Researcher: Which surface of the target does the binder cover?

Modeller: One made of helix faces and the loops beside them, where leucine side chains sit among charged and polar groups and some loop backbone is exposed. The target is a RsaL-like HTH domain-containing protein from Pseudomonas, and the binder is a nanobody. Everything said here about structure or binding is calculated, not measured, so whether any of these designs really binds is unknown.

Researcher: Here are the starting sequences, each numbered straight along its chain, not by an antibody scheme.
Target: MKLLNTSTVREVARQAISLRLDQKQSQTEFWSRFGISQACASRIECTSQVPAPVYILLRLYLSGRLQESDLAQRPQ
Starting nanobody: QVQLVESGGALVQPGGSLRLSCAASGFTSSLYIMRWYRQAPGKEREWVAGMSTDGAGASYEDSVKGRFTISRDDARNTVYLQMNSLKPEDTAVYYCNVSSQGEYWGQGTQVTVSS

Structure prediction before any mutation:
Amino acid sequence: MKLLNTSTVREVARQAISLRLDQKQSQTEFWSRFGISQACASRIECTSQVPAPVYILLRLYLSGRLQESDLAQRPQ
Amino acid sequence: QVQLVESGGALVQPGGSLRLSCAASGFTSSLYIMRWYRQAPGKEREWVAGMSTDGAGASYEDSVKGRFTISRDDARNTVYLQMNSLKPEDTAVYYCNVSSQGEYWGQGTQVTVSS
Repeated sequence: MKLLNTSTVREVARQAISLRLDQKQSQTEFWSRFGISQACASRIECTSQVPAPVYILLRLYLSGRLQESDLAQRPQ
Repeated sequence: QVQLVESGGALVQPGGSLRLSCAASGFTSSLYIMRWYRQAPGKEREWVAGMSTDGAGASYEDSVKGRFTISRDDARNTVYLQMNSLKPEDTAVYYCNVSSQGEYWGQGTQVTVSS
């Protein structure tokens, strides 16, 4: 999976981290909605390297293009 | 109690401008993703504009780019939609939608663009 690390991608990662912290969510609670593991979430937050599919979903979500119901839901 | 109340809808002539407001009250967390939708008679509700808390990343549906501007006032917990160069195709009920530990909708405000 291609990892992205441009200035635009780093800004989106920073925005996502800021949102997660402000909503008082763990990495698992926030990032699992984008279909990624806690380990992958930790790597994104430490490095600002974002897999391309995750970056696309983040852009759509943070811009308000996606509703909460559009994201992955965990049954249990 | 969480409430979103839209206001500012009016009858306006083509080429005119309106500013819609969405006042949020009763939220215990910040408003993090704010969105405007619209629904014209006989059509499905469509996304118009959105932005995140920091405001740096506003996004717009293609037909409103350059005419509409979404913004927020953190001190008043209010989201705005500035609509310029209005066209008859912009006629719709406009709805505010926010994410803040859940997703919430307002009741809508009617915008009518007609000569």
The first candidate is in CDR2. Before I put Ser52 to Ile on the order sheet, tell me: does it hurt binding to the target?

Modeller: No, it's predicted to be essentially neutral, so the start remains the incumbent. The start has no confidently modelled pose, so Ser52's old role is unknown. In the candidate, Ile52 packs against the target's Arg59 and Leu62, but that greasy contact brings no predicted gain.

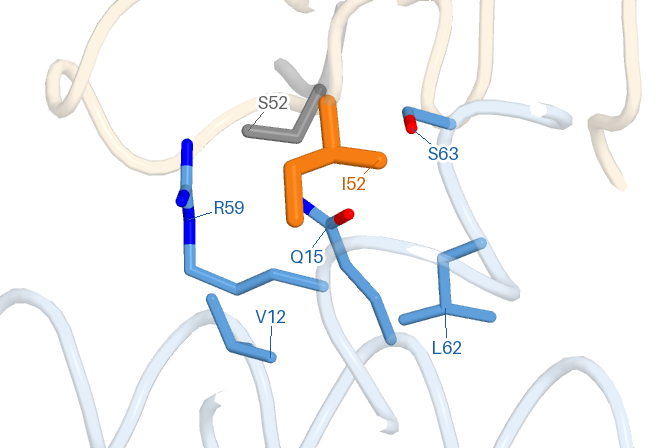
Ser52 to Ile, with the old side chain in gray, the new one in orange and the target's Val12, Gln15, Arg59, Leu62 and Ser63 in blue. Each close-up shows one of several predicted models, with close polar atoms joined by dashes; some don't hold up in repeat predictions, and the text doesn't count them.

Researcher: Characterise the effect of Tyr32 to Phe and Ile33 to Leu in CDR1, with Asp54 to Glu and Gly57 to Glu in CDR2, on binding to the target.

Modeller: Neutral: predicted binding is unaltered, and the start stays. Neither version can be placed reliably on the target, so no contact explains the result. Three of the four substitutions are chemically mild; Gly57 to Glu, which adds a charged side chain, is not.

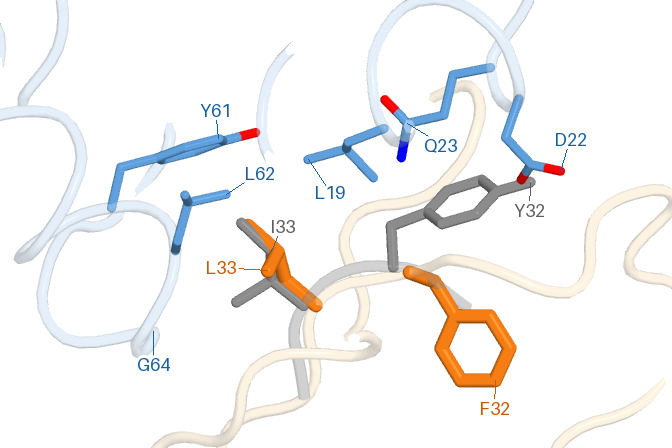
Tyr32 to Phe and Ile33 to Leu, shown with the target's Leu19, Asp22, Gln23, Tyr61, Leu62 and Gly64.

Researcher: What verdict would you give Leu31 to Gly in CDR1 with Thr53 to Pro in CDR2 for binding the target?

Modeller: Favourable; predicted binding goes up, and both substitutions carry forward in a new incumbent. The interface can now be modelled with confidence. Gly31 makes only slight contact with the target's Leu19 and Asp22, while Pro53 packs against Leu62, plausibly a good match of nonpolar surfaces. The two came together, so neither earns the credit alone.

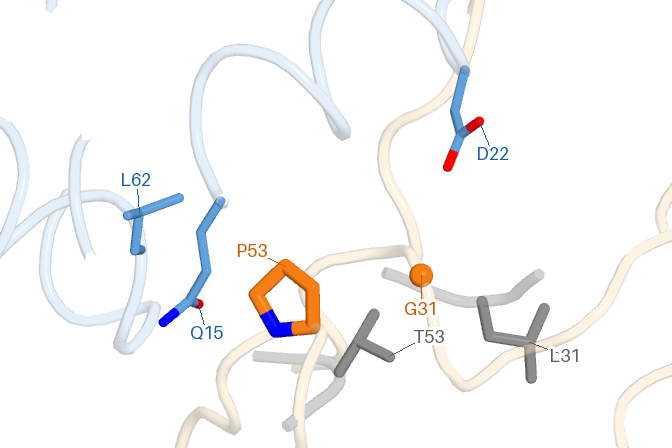
Leu31 to Gly and Thr53 to Pro, shown with the target's Gln15, Asp22 and Leu62.

Researcher: Is binding gained or reduced with Arg35 to Trp, in CDR1?

Modeller: Reduced, and by a large margin in the predictions; the incumbent keeps Arg35. That side chain hydrogen-bonds to the target's backbone at Gly64 and Leu66. With Trp35 the confident pose is gone. Probably the bulky, mostly nonpolar ring can't replace arginine's polar contacts.

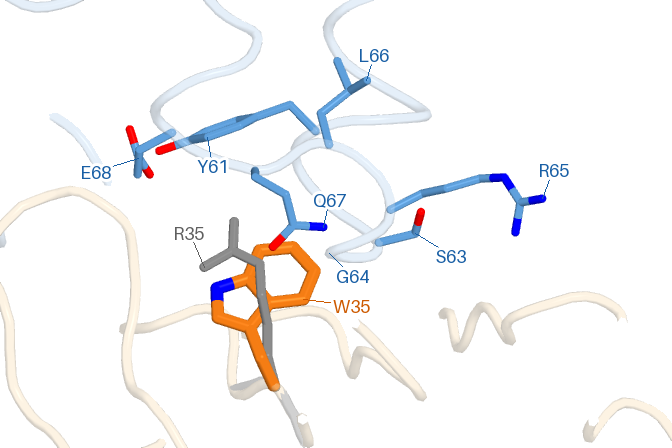
Arg35 to Trp, shown with the target's Tyr61, Ser63, Gly64, Arg65, Leu66, Gln67 and Glu68.

Researcher: Is the Ile33 to Tyr variant, also in CDR1, predicted to strengthen or weaken binding to the target?

Modeller: Predicted to weaken it, severely, so Ile33 stays. In the incumbent, Ile33 packs against the target's Leu19, Tyr61 and Leu62. Tyr33 has no reliable placement. A likely reason is that tyrosine is larger and more polar than this greasy site accepts.

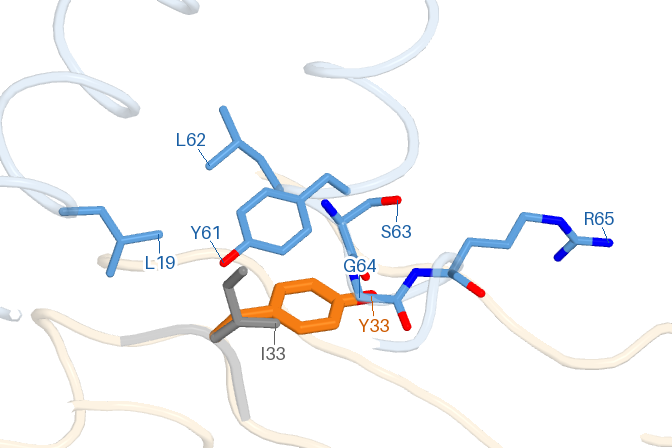
Ile33 to Tyr, shown with the target's Leu19, Tyr61, Leu62, Ser63, Gly64 and Arg65.

Researcher: Before I put Ser30 to Arg and Tyr32 to Arg in CDR1, with Glu103 to Ser in CDR3, on the order sheet, tell me: do they hurt binding to the target?

Modeller: No, the set is predicted to be essentially neutral, and the incumbent stands. Residue 30 has no steady contact before or after. Tyr32 packs against the target's Asp22; Arg32 only grazes Asp22 and Gln23. Ser103 removes a negative charge that sat near the target's Glu68. Elsewhere, Arg35 gains packing on Gln67 and Ser99 a hydrogen bond to Gln23, but Trp47 and Ser59 lose contacts. The gains and losses may roughly cancel.

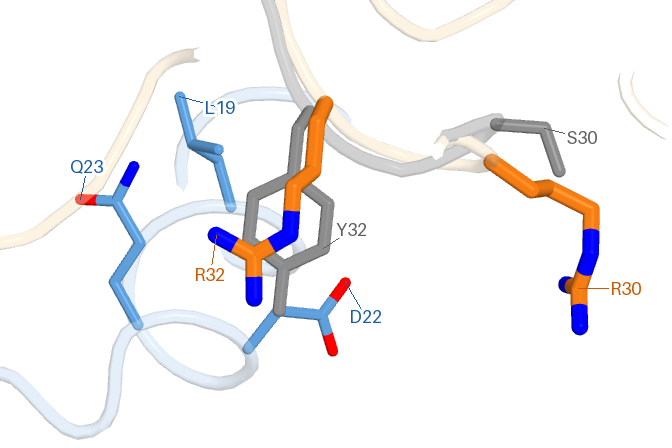
Ser30 to Arg and Tyr32 to Arg, shown with the target's Leu19, Asp22 and Gln23.

Researcher: Characterise the effect of Tyr32 to Phe in CDR1, Gly50 to Asp in CDR2 and Ser99 to Gly in CDR3 on binding to the target.

Modeller: Unfavourable: predicted binding suffers badly, and none of the three is kept. The incumbent has Tyr32 packed on the target's Asp22, Gly50 lightly touching Ser63 and Gly64, and Ser99's backbone hydrogen-bonded to Gln23. The candidate has no dependable pose. One possible cause is the charge and bulk of Asp50 where glycine sat, but the set can't isolate it.

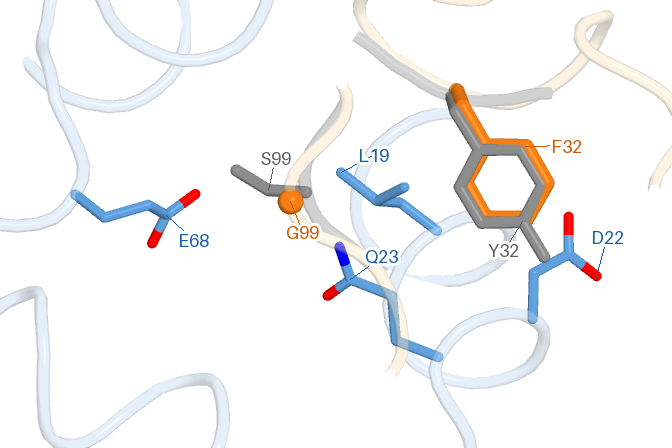
Tyr32 to Phe and Ser99 to Gly, shown with the target's Leu19, Asp22, Gln23 and Glu68.

Researcher: What verdict would you give Gly57 to Leu, in CDR2, for binding the target?

Modeller: Favourable; predicted binding goes up, and Leu57 joins the incumbent. Gly57 had no steady contact, whereas Leu57 packs on the target's Arg59 and Ser63. Nearby, Ser52 gains packing on Leu62 and a backbone-to-backbone hydrogen bond with it, and Asp54's backbone bonds to Gln15. Packing by Tyr32, Trp47 and Ser59 is lost. This is a lone substitution, so the gain is its own, probably from added nonpolar surface.

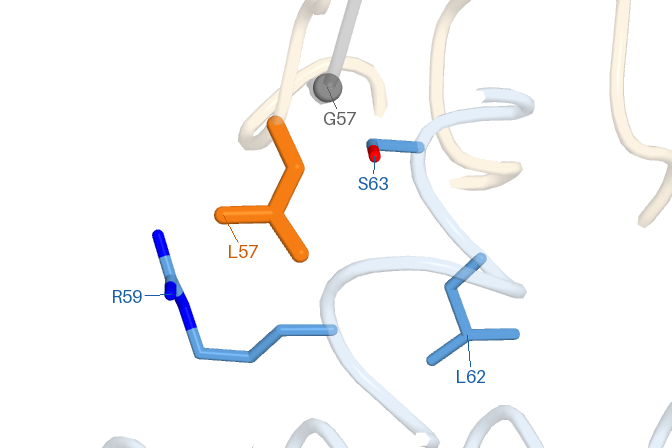
Gly57 to Leu, shown with the target's Arg59, Leu62 and Ser63.

Researcher: Is binding gained or reduced with Ser99 to Asp, Ser100 to Val and Gln101 to Arg, all in CDR3?

Modeller: Gained, by prediction, and all three carry forward. Arg101 replaces slight contacts with packing on the target's Gln23 and Lys24, a side-chain hydrogen bond to Asp22's backbone and a backbone one to Gln23. Asp99's backbone also bonds to Gln23, while Val100 touches it as lightly as Ser100 did. Tyr32 now packs on Leu19, Asp22 and Gln23. Arginine's length and polarity may help, though the three aren't separated.

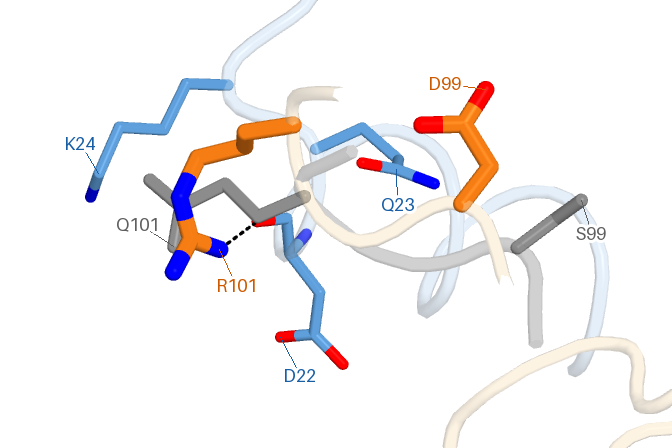
Ser99 to Asp and Gln101 to Arg, shown with the target's Asp22, Gln23 and Lys24.

Researcher: Is the variant with Arg35 to Leu in CDR1, plus Ser52 to Ile and Ala58 to Val in CDR2, predicted to strengthen or weaken binding to the target?

Modeller: Predicted to weaken it, by a wide margin; the incumbent is unchanged. It had Arg35 bonded to the target's backbone at Gly64 and Leu66, Ser52 paired with Leu62, and Ala58 lightly touching Ser63. No confident pose survives. Leu35 can't form arginine's side-chain hydrogen bonds, which may contribute, but the blame can't be divided.

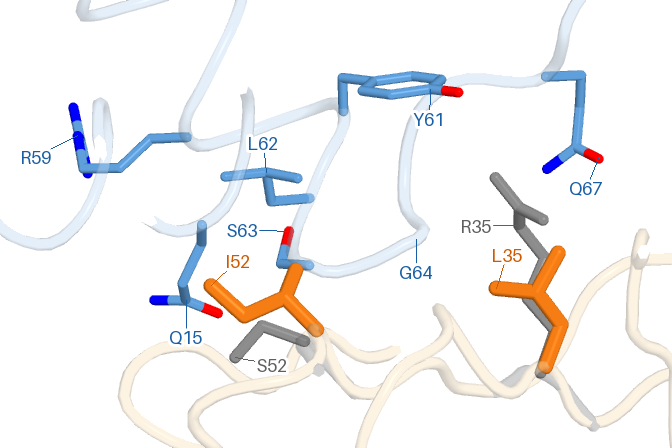
Arg35 to Leu and Ser52 to Ile, shown with the target's Gln15, Arg59, Tyr61, Leu62, Ser63, Gly64 and Gln67.

Researcher: Before I put Gly50 to Ser, in CDR2, on the order sheet, tell me: does it hurt binding to the target?

Modeller: Yes, predicted binding suffers heavily, so Gly50 stays. It makes only slight contact with the target's Ser63 and Gly64, yet with Ser50 the confident pose disappears. Even a small added side chain may be too much here.

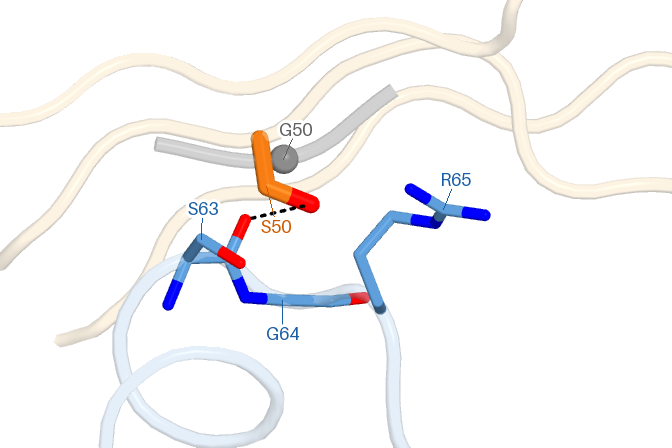
Gly50 to Ser, shown with the target's Ser63, Gly64 and Arg65.

Researcher: Characterise the effect of Tyr32 to Trp in CDR1 with Asp54 to Lys in CDR2 on binding to the target.

Modeller: Unfavourable: predicted binding falls sharply, and neither is kept. Trp32 still packs on the target's Gln23 but loses Leu19 and Asp22. Asp54 packs on Gln15 and hydrogen-bonds to it through both side chain and backbone; Lys54 has no steady contact. Lysine does remove a negative charge near the target's Glu11, but that evidently doesn't compensate. Asp99 and Arg101 also lose their backbone bonds to Gln23.

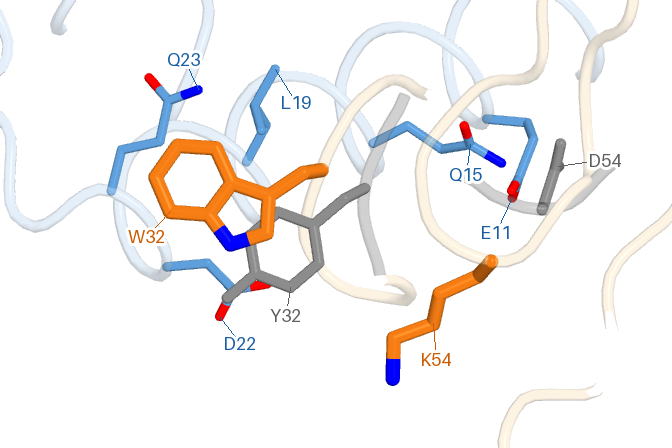
Tyr32 to Trp and Asp54 to Lys, shown with the target's Glu11, Gln15, Leu19, Asp22 and Gln23.

Researcher: What verdict would you give Arg35 to Tyr, in CDR1, for binding the target?

Modeller: Unfavourable; predicted binding drops a long way, and Arg35 remains. Tyr35 still packs on the target's Gly64, but the hydrogen bonds to the backbone of Gly64 and Leu66 are gone, as is Arg101's backbone bond to Gln23. Packing alone seems not to be enough at this position.

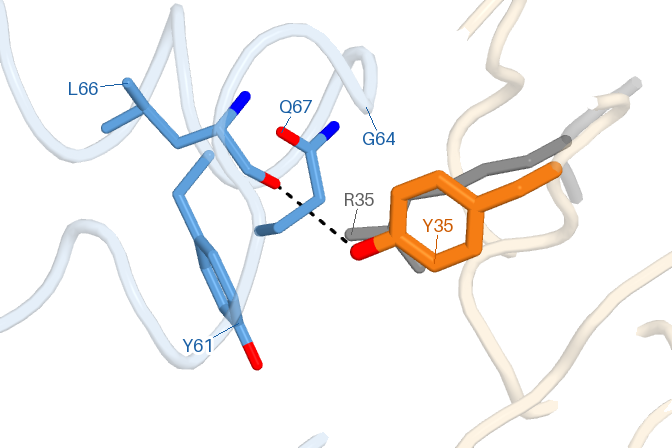
Arg35 to Tyr, shown with the target's Tyr61, Gly64, Leu66 and Gln67.

Researcher: Is binding gained or reduced with Tyr32 to Leu and Arg35 to Asn in CDR1, plus Arg101 to Tyr in CDR3?

Modeller: Reduced, and greatly, in the predictions; the incumbent holds. All three original side chains make several contacts: Tyr32 with the target's Leu19, Asp22 and Gln23, Arg35 with Gly64 and Leu66, Arg101 with Asp22, Gln23 and Lys24. None of the replacements can be placed confidently. Asn35 is polar but much shorter than arginine, which may matter, though the set hides each share.

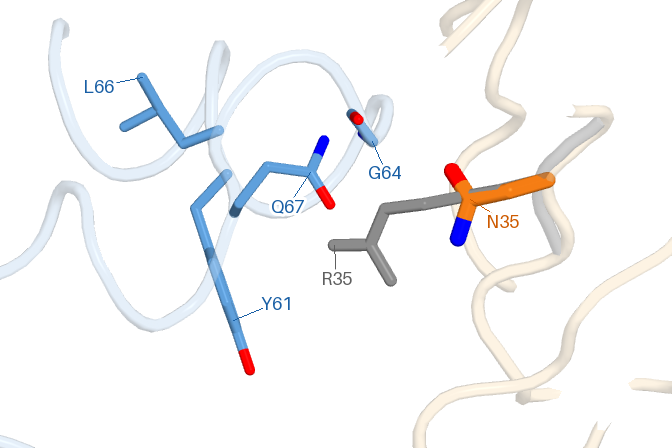
Arg35 to Asn, shown with the target's Tyr61, Gly64, Leu66 and Gln67.

Researcher: Is the variant with Ser52 to Ile and Ala58 to Leu in CDR2, plus Arg101 to Tyr in CDR3, predicted to strengthen or weaken binding to the target?

Modeller: Predicted to weaken it, again by a large step, so nothing carries forward. At stake are Ser52's contacts with the target's Leu62, Ala58's light touch on Ser63 and Arg101's bonds to Asp22 and Gln23. The pose is no longer confident. Tyrosine lacks arginine's positive charge, a possible factor, but no single substitution can be blamed.

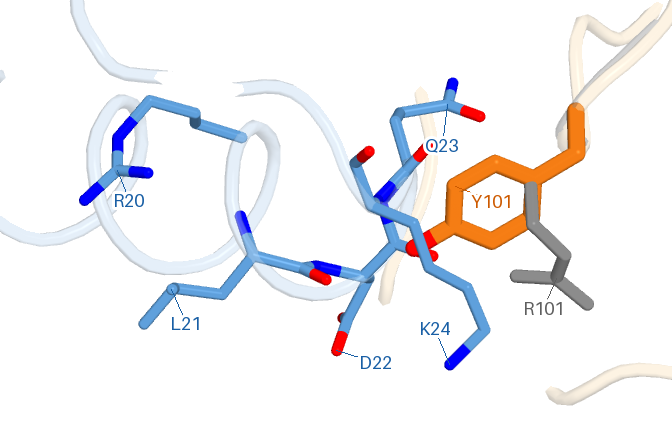
Arg101 to Tyr, shown with the target's Arg20, Leu21, Asp22, Gln23 and Lys24.

Researcher: Before I put Thr28 to Asp and Gly31 to Ser in CDR1, with Ala56 to Ser and Ala58 to Thr in CDR2, on the order sheet, tell me: do they hurt binding to the target?

Modeller: No, the set is predicted to help, and all four enter the incumbent. Ser56 gains a hydrogen bond to the target's Gln15, as alanine's side chain could not. Ser52 also bonds to Gln15, and Tyr32's side chain to Asp22's backbone. Asp28 has no steady contact, and Ser31 and Thr58 touch the target as lightly as their predecessors. The new polar contacts may explain the gain, but credit stays shared.

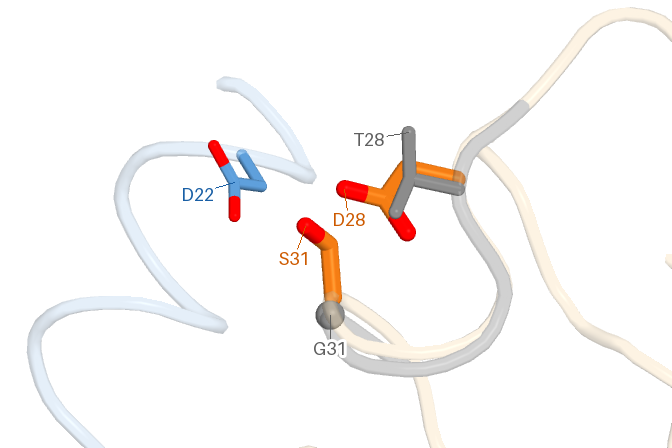
Thr28 to Asp and Gly31 to Ser, shown with the target's Asp22.

Researcher: Characterise the effect of Ser52 to Arg in CDR2 with Arg101 to Ser in CDR3 on binding to the target.

Modeller: Unfavourable: predicted binding suffers greatly, and the incumbent stands. Ser52 bonds to the target's Gln15 and Leu62, and Arg101 to Asp22 and Gln23; the candidate has no confident pose. Arg52 is far bulkier than serine and Ser101 far shorter than arginine, so either could be responsible.

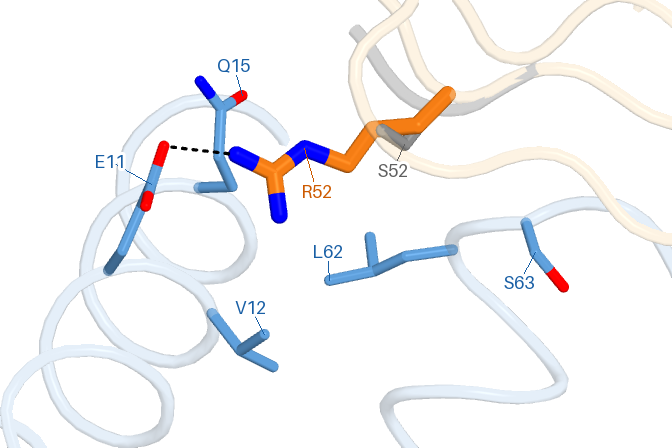
Ser52 to Arg, shown with the target's Glu11, Val12, Gln15, Leu62 and Ser63.

Researcher: Which design finishes best?

Modeller: The one that took in Asp28, Ser31, Ser56 and Thr58, on top of Pro53, Leu57, Asp99, Val100 and Arg101. It is predicted to be far better than the start, with a confident interface.
Final nanobody: QVQLVESGGALVQPGGSLRLSCAASGFDSSSYIMRWYRQAPGKEREWVAGMSPDGSLTSYEDSVKGRFTISRDDARNTVYLQMNSLKPEDTAVYYCNVDVRGEYWGQGTQVTVSS

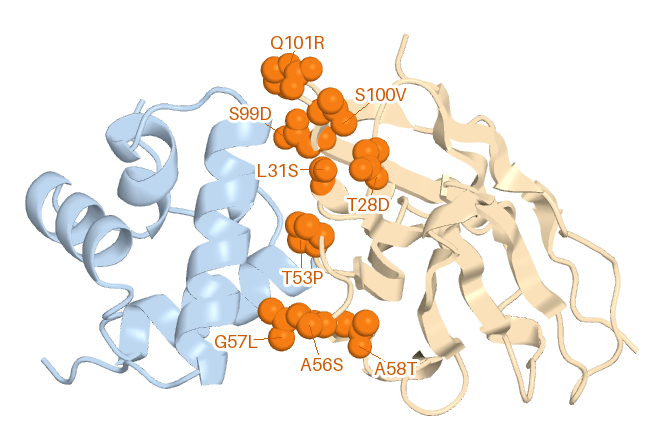
The whole final complex, with the target in pale blue, the binder in pale orange and the side chains that differ from the start as orange spheres.

Researcher: So what does this target want from a binder?

Modeller: The predictions favor these choices:

At 35, keep arginine for the target's backbone at Gly64 and Leu66. Trp and Tyr each fail alone, and Leu and Asn fail within sets.

At 33, keep a greasy isoleucine against Leu19, Tyr61 and Leu62, and avoid tyrosine. Leucine was tried only before there was a confident pose, so it remains open.

At 50, keep glycine: serine alone is costly, and aspartate fails within a set.

At 57, use leucine, which helps by itself beside Arg59 and Ser63.

At 52, favor small, polar serine near Gln15 and Leu62. Isoleucine is neutral in the start, but it and arginine appear in later sets that fail.

At 101, favor arginine for Asp22, Gln23 and Lys24. Tyrosine and serine appear only in failing sets, so the evidence is shared.

At 54, aspartate suits Gln15, though the case against lysine is tangled with Trp32.

At 32, tyrosine makes the most contacts, but an arginine-containing set is neutral, so the need is less strict.

Overall, the predictions favor nonpolar side chains against the leucines, polar ones where Gln15 and the loop backbone can be reached, and no added bulk at Gly50.